Scientist: The target is the sulfurtransferase complex subunit TusD from an uncultured Pseudoteredinibacter: MNYLINVTAPPSSQTSLSALRFCQALLKKGHNISRVFFYGDGVYNANSLLSPPTDENNMEQLWRDFGGNEQVELVVCIAAAVRRGLLNEEEAKRYNKPASNIQAPFIVSGLGQMIEGAVLADRSLTFS

The starting nanobody, numbered sequentially rather than by an antibody scheme, is: QVQLVESGGGLVQAGGSLRLSCAASGRLSDLDLVGWFRQAPGKEREFVAVVSWKGDDTDYAHSVKGRFTISRDNAKNTVYLQMNSLKPEDTAVYYCAVLKPGAFDQYKLYWGQGTQVTVSS

Folding the sequences together gives this model.
């Protein structure tokens, strides 16, 4: 089956880790994930500046490693991200900001990608 | 749990305007997405426009940017698509859709029945 995974849970929520573990289990079972879409407060999972204590999970690092290792597209809703102070290099330049805090393999896109992806997927699941 | 009723389709000359409405029954939440898709004869259904129910985010297909405007009226539980500068290529059945986020496959897209828009040259 081809899955679209939506994450609205922030990195501080155990639900974000549950979403990641679910994605790993899907791939191990031979399913496909077209993309993981981060929306609402879920965009904070893409914050490269997250610096939790060493005995806690860094959800940005875990998602980043997952996307890179499994070749799964990690898409951040651009409007939700910008509103929350999350910018990649291109958006930081566009808004004249001195720094960026979204890095590869996270990419930014709009709500059209989310709803269109839901139409094309066999299953669409949201973790909140 | 959400029912969608489209209206406002019809025949219009190229360069004209038309306003589609989509009245939703049932509760919509701030993270819900409401949008429009269209399907021309012999083509795949394609994305047109989307708005978050909170009203703070919108997105458009490249082919309609600058000509179409999506909006919503929370009091009427209704989403609108204002279509200006219509072209014969805009001829299609237009479908309203709602995406309700939820945990573990709580929901698929809800679809309306569609409304025909025909743009004559």
């Amino acid at each position: 089956m081809n899955y679209l995974i939506n994450v609205t849970a922030p990195p501080s929520s155990q639900t974000s880790l549950s979403a990641l573990r679910f994605c790993q289990a899907l791939l191990k079972k031979g399913h496909n994930i077209s993309r993981v879409f981060f929306y609402g407060d879920g965009v904070y999972n893409a914050n490269s500046l997250l610096s939790p204590p060493t005995d806690e999970n860094n959800m940005e690092q875990l998602w980043r490693d997952f996307g890179g290792n499994e070749q799964v597209e990690l898409v951040v809703c651009i409007a939700a991200a910008v509103r929350r102070g999350l910018l990649n290099e291109e958006e930081a330049k566009r808004y004249n900001k001195p720094a960026s805090n979204i890095q590869a393999p996270f990419i930014v896109s709009g709500l059209g990608q989310m709803i269109e992806g839901a139409v094309l997927a066999d299953r669409s699941l949201t973790f909140s | 749990q959400v029912q969608l009723v489209e209206s406002g389709g019809g025949l219009v000359q190229a360069g004209g305007s038309l306003r589609l409405s989509c009245a939703a029954s049932g509760r919509l939440s701030d993270l819900d997405l409401v949008g429009w898709f269209r399907q021309a004869p012999g083509k795949e259904r394609e994305f047109v426009a989307v708005v978050s129910w909170k009203g703070d985010d919108t997105d458009y297909a490249h082919s309609v940017k600058g000509r179409f405007t999506i909006s919503r009226d929370n009091a009427k539980n209704t989403v609108y698509l204002q279509m200006n500068s219509l072209k014969p290529e805009d001829t299609a059945v237009y479908y309203c859709a709602v995406l309700k986020p939820g945990a573990f496959d709580q929901y698929k897209l809800y679809w309306g029945q569609g409304t025909q828009v025909t743009v004559s040259s």

Where does it sit?

Colleague: Its Leu33, Phe37, Phe47, Val50, Leu99 and Leu109 cover a helical target patch formed by Leu111, Met114, Ile115, Ala118 and Val119. CDR2 aspartates meet target Arg83, and the CDR3 backbone pairs with a target strand at Thr126. All structures and outcomes here are computed, with nothing measured in a lab.

Scientist: Characterise the outcome of D56P+P101M.

Colleague: Improved predicted binding, making this the baseline. In CDR3, Pro101 touches only target Thr126, while the longer Met101 also reaches Asn6 and Met114. In CDR2, Pro56 stays against target Arg83 but gives up a salt bridge and a backbone hydrogen bond. Binder Asp57 gains a hydrogen bond to target Tyr39. The extra packing may outweigh the losses.

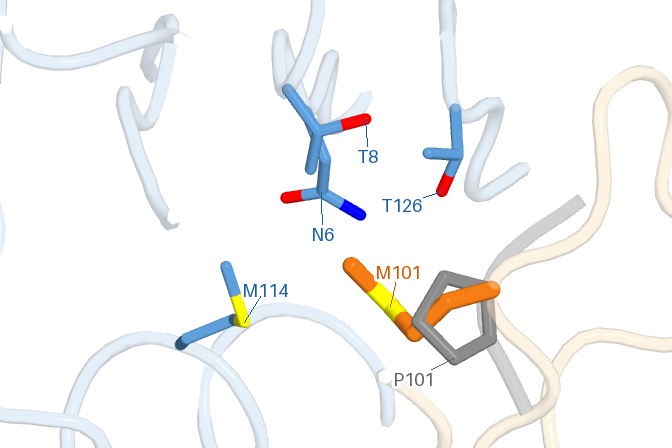
P101M, with the old side chain gray, the new one orange, and target Asn6, Thr8, Met114 and Thr126 blue. Only one of the repeated predictions is pictured each time, with dashes for its possible hydrogen bonds; a bond that most other predictions lack is treated as absent in the text.

Scientist: Is binding worse or better with L31I+S52I+F104T+L109F?

Colleague: Worse, as modelled. Ile31 loses target Thr8 and Tyr39, and Thr104 only grazes Leu125. Ile52 and Phe109 add packing, yet binder Leu33 and Asp57 come off target Leu111, so the added bulk may unsettle the fit.

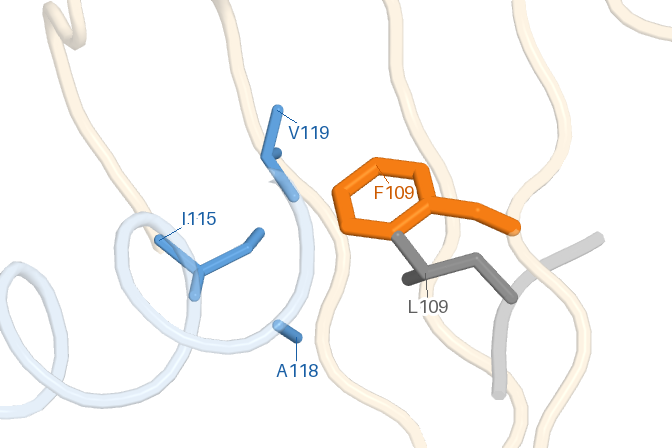
L109F beside target Ile115, Ala118 and Val119.

Scientist: Can you tell me whether binding gets worse or better with M101Y+K108Y?

Colleague: Worse, the prediction suggests. Tyr101 keeps only target Thr126, and Tyr108 loses lysine's hydrogen bonds to the target backbone at Val119 and Ala121. Binder Gln106 and Tyr107 gain contacts, but a rigid ring may not fit where methionine bends in.

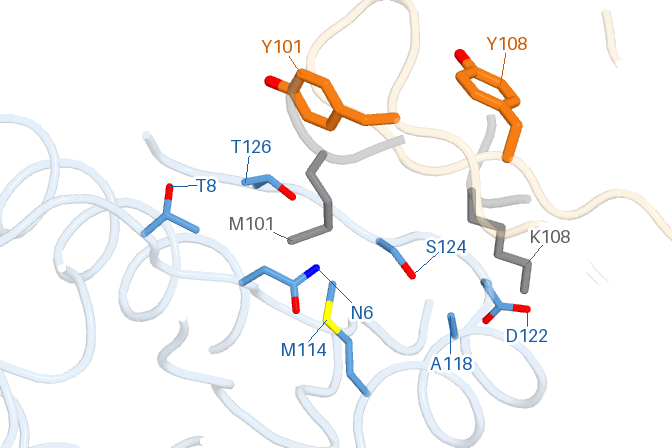
M101Y+K108Y with target Asn6, Met114, Ala118 and Thr126.

Scientist: What is the outcome of S52G+L99R+D105H?

Colleague: Greatly impaired predicted binding, with no reliable placement of the nanobody. Ser52 and Asp105 only brush the target in the baseline, whereas Leu99 rests on its Ile115 and Ala118. Pushing a charge into that nonpolar patch is a plausible cause.

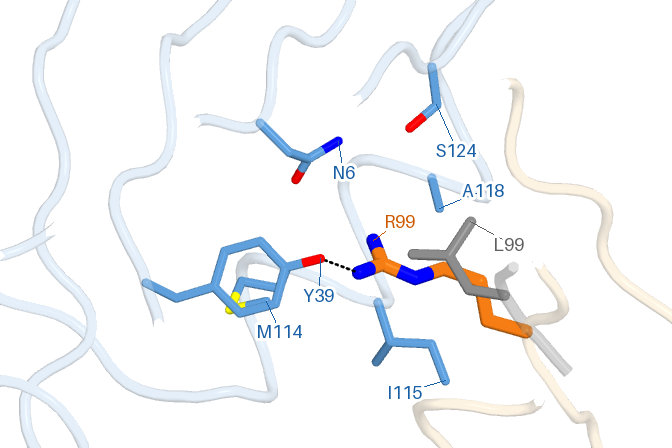
L99R with target Met114, Ile115 and Ala118.

Scientist: Is binding worse or better with P56N+A103L?

Colleague: Neither; it is predicted to be about unchanged, so the baseline stays. Asn56 loosens contact with target Arg83, while Leu103 reaches target Ser128. These changes may cancel, or both may matter little.

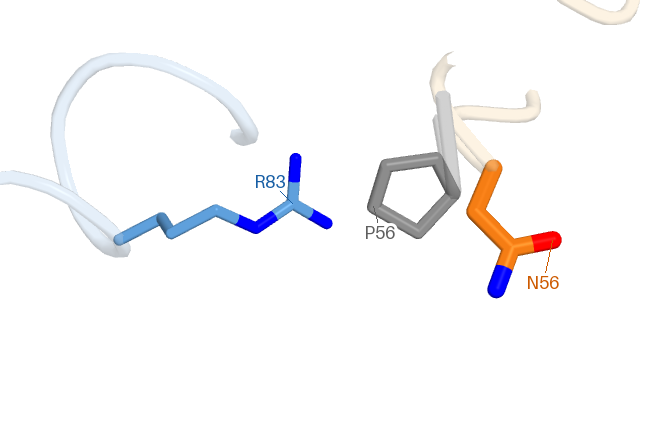
P56N beside target Arg83.

Scientist: Can you tell me which way D59K+L99F+L109F goes?

Colleague: Far worse, by prediction, and the complex is too uncertain to read. Binder Asp59 normally hydrogen-bonds to the backbone of target Leu111 and Gly112. An acid suits such a helix start, and lysine probably cannot substitute. The two phenylalanines may also crowd the helix.

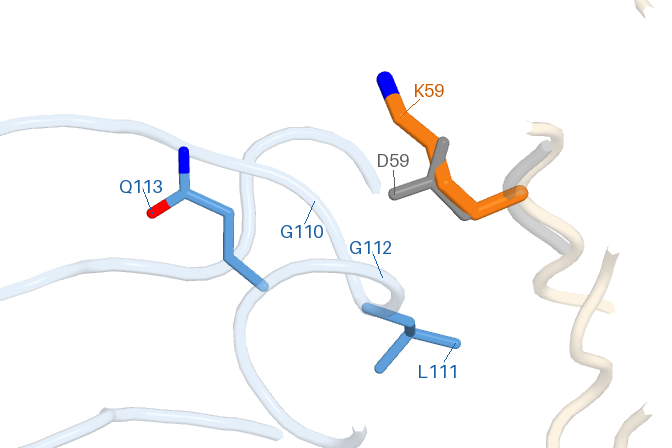
D59K laid onto the earlier pose, with target Gly110, Leu111, Gly112 and Gln113.

Scientist: Characterise L31I+D59N+L99I+A103V.

Colleague: Severely impaired binding is predicted, without a dependable pose. These mutations look mild, but Asn59 removes the charge at the target's helix start, and Ile99 moves a branch point beside target Ile115 and Ala118. Either could be responsible.

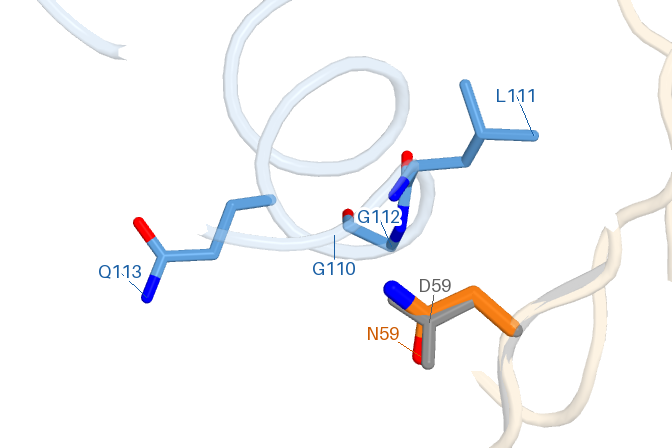
D59N laid onto the earlier pose, near target Gly110, Leu111 and Gly112.

Scientist: Is S52W+L109M worse or better?

Colleague: Worse in the prediction. Met109 keeps target Ile115 but loses Val119. Trp52 leans on target Tyr39, while binder Leu31 and Asp57 each lose a contact, suggesting little room for a large ring.

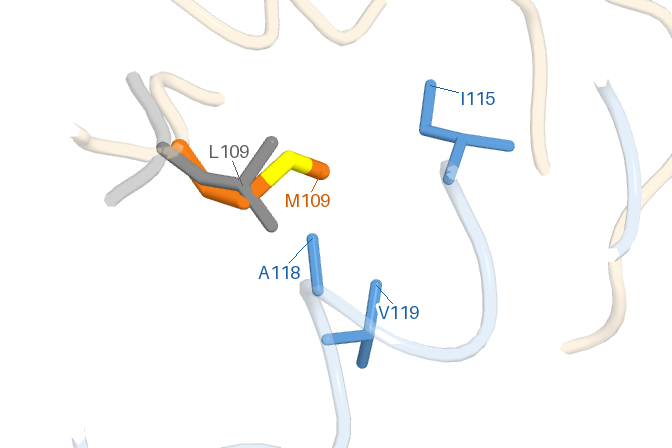
L109M with target Ile115, Ala118 and Val119.

Scientist: Can you tell me how L33I+D57P+L99N+L109A fares?

Colleague: Far worse, most likely; no convincing complex is predicted. Pro57 cannot supply aspartate's salt bridge to target Arg83 or its side-chain hydrogen bonding. Polar Asn99 and small Ala109 would also strip nonpolar cover from target Ile115.

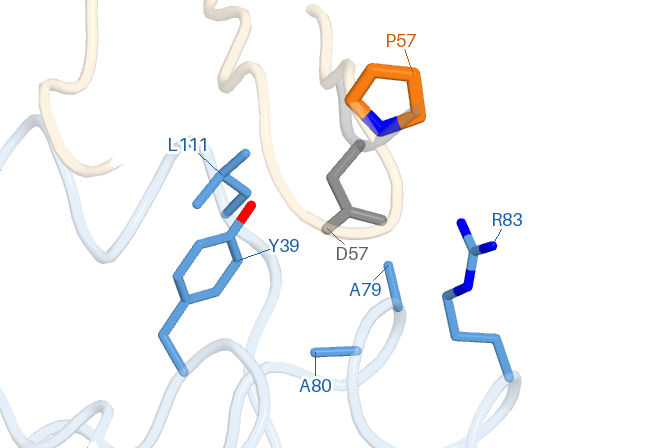
D57P among target Tyr39, Ala79, Arg83 and Leu111.

Scientist: Characterise the outcome of P56D+M101K+G102D+K108R.

Colleague: Impaired predicted binding. Lys101 loses methionine's packing, Asp102 finds no lasting partner, and Asp56 only skims target Arg83. Arg108 trades hydrogen bonds to the target backbone for a place near target Arg123, where like charges probably repel.

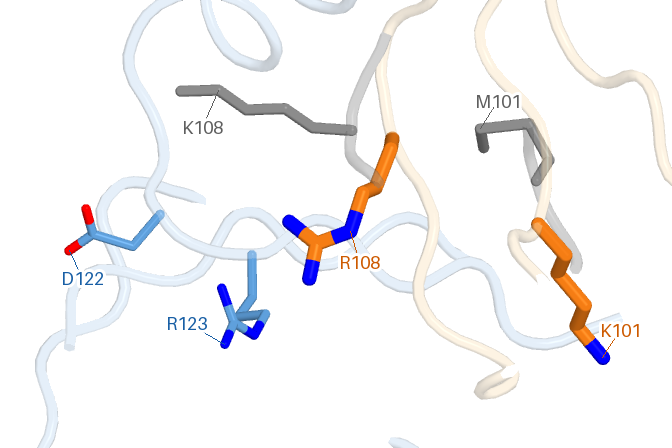
M101K+K108R near target Asp122 and Arg123, with the old binder laid onto the new pose.

Scientist: Is binding worse or better with L33P+D57V+L99I+K108R?

Colleague: Far worse, as computed, with no trustworthy pose. Val57 cannot make aspartate's polar links to target Tyr39 and Arg83. Proline may distort CDR1 where Leu33 meets target Leu111 and Met114, and binder Leu99 is replaced again, so the blame cannot be apportioned.

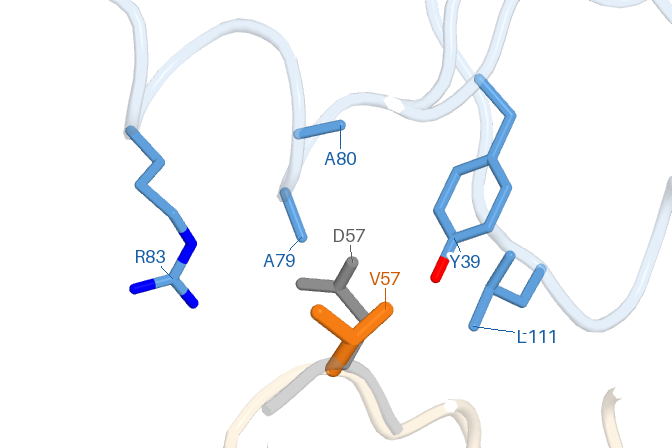
D57V laid onto the earlier pose, with target Tyr39, Ala79 and Arg83.

Scientist: Can you tell me whether G55D+P56D+D105R+L109V is worse or better?

Colleague: Better, the prediction suggests, and it becomes the baseline. Asp55 takes over contact with target Arg83 from binder position 56, putting an acid beside a base. The shorter Val109 exchanges target Ile115 for Ala118 and keeps Val119. Arg105 makes little contact, but binder Tyr107 gains a backbone hydrogen bond with target Ser124. Binder Asp57 loses target Tyr39 and Leu111. Valine may let CDR3 settle better, though no mutation is isolated.

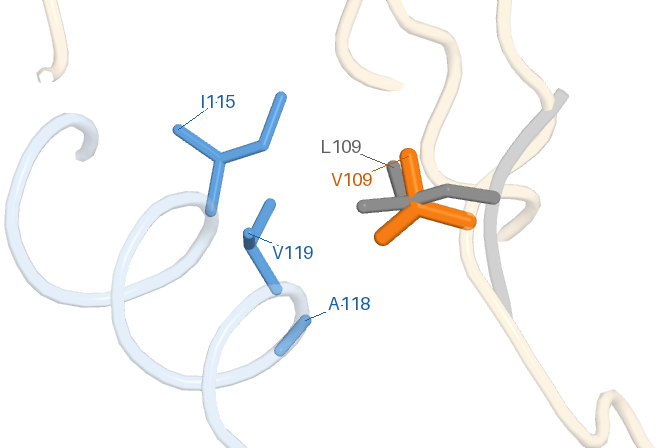
L109V beside target Ile115, Ala118 and Val119.

Scientist: What is the outcome of D55G+M101P+A103W?

Colleague: Greatly impaired predicted binding. Gly55 lets go of target Arg83, and Pro101 touches Thr126 in place of the target's Asn6, Tyr39 and Met114. Trp103 picks up target Thr15, Phe127 and Ser128, but that apparently cannot compensate.

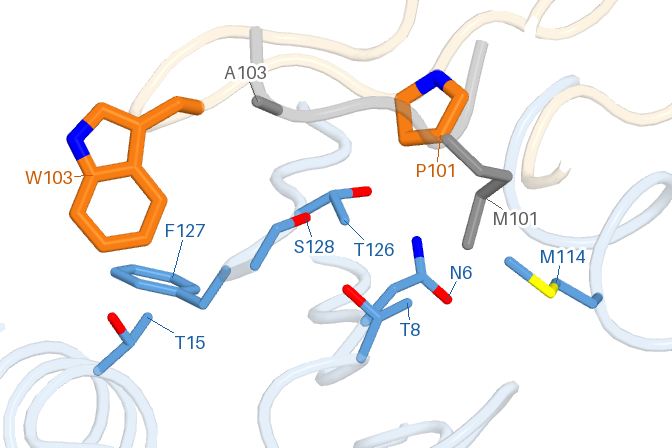
M101P+A103W with target Asn6, Thr15, Met114, Thr126, Phe127 and Ser128.

Scientist: Is binding worse or better with D55P+T58D+Y107W?

Colleague: Far worse, as modelled. Pro55 loses target Arg83, Asp58 has no stable partner, and CDR1 withdraws from target Thr8 and Tyr39. Yet Trp107 adds packing on target Met114, and binder Asp56 gains a salt bridge, so the contacts do not fully explain the size of the drop.

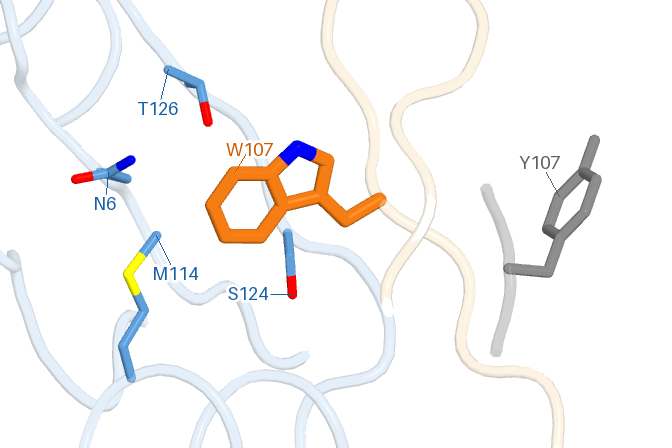
Y107W near target Met114, Ser124 and Thr126, with the old binder laid onto the new pose.

Scientist: Can you tell me which way S52P+D57N goes?

Colleague: Worse, by prediction. Asn57 still lies against target Ala79 but loses the salt bridge with Arg83, which suggests the charge matters. Pro52 gains packing on target Leu111, though it might also strain CDR2.

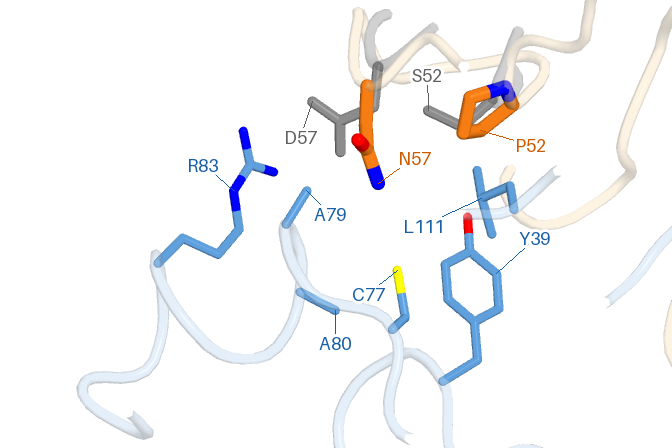
S52P+D57N with target Tyr39, Ala79, Arg83 and Leu111.

Scientist: Characterise D32L+K54N+Y107L.

Colleague: Improved predicted binding, and these mutations are kept. Leu107 preserves the backbone bond with target Ser124 and lies along Ser124, Leu125 and Thr126, whereas tyrosine rests on Arg123. Leu32 just grazes target Met114, and position 54 stays out of contact. Target Tyr39 loses CDR1 packing but gains hydrogen bonds from binder Asp55 and Asp57. A closer fit along the strand may contribute, as may removing a charge near the nonpolar patch.

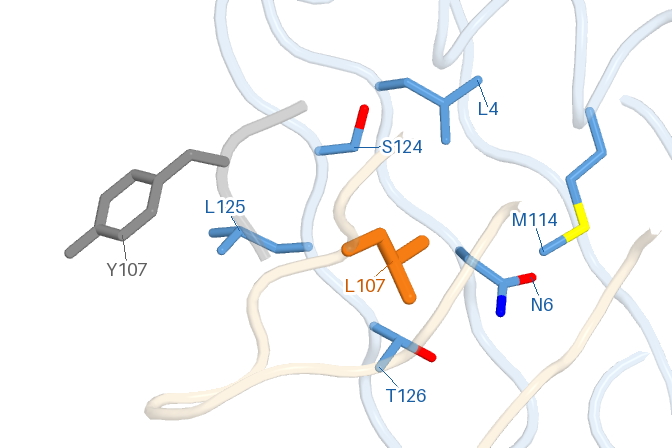
Y107L along target Ser124, Leu125 and Thr126, with the old binder laid onto the new pose.

Scientist: Which design is best overall?

Colleague: This last variant, which has a confidently modelled interface and is predicted to bind far better than the start. It carries D32L+K54N+G55D+P101M+D105R+Y107L+L109V, with position 56 back to aspartate: QVQLVESGGGLVQAGGSLRLSCAASGRLSDLLLVGWFRQAPGKEREFVAVVSWNDDDTDYAHSVKGRFTISRDNAKNTVYLQMNSLKPEDTAVYYCAVLKMGAFRQLKVYWGQGTQVTVSS

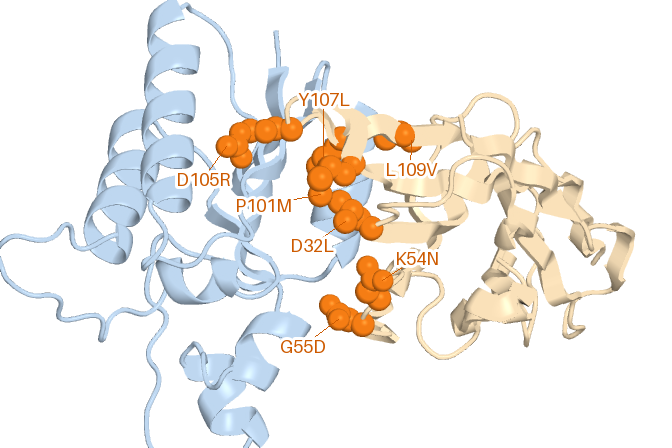
The final complex, with the target pale blue, the binder pale orange and side chains that differ from the start as orange spheres.

Scientist: What does this target want from a binder?

Colleague: The predictions favor nonpolar cover for its helix, supplied by binder Leu33, Phe37, Phe47, Val50, Leu99, Trp111 and a compact Val109. They favor acids in CDR2: Asp59 at the target's helix start, Asp57 against target Arg83, and Asp55 joining a small Ser52 at target Tyr39. In CDR3 they favor flexible Met101, and backbone pairing with the target strand through Arg105 and Leu107, the leucine adding packing.

They disfavor removing the charge at binder positions 57 and 59, replacing Ser52 or Met101, and enlarging position 109. Every variant that replaces Leu99 loses a reliable pose, although always alongside other mutations. Added aromatic bulk often makes new contacts here, but never accompanies better predicted binding.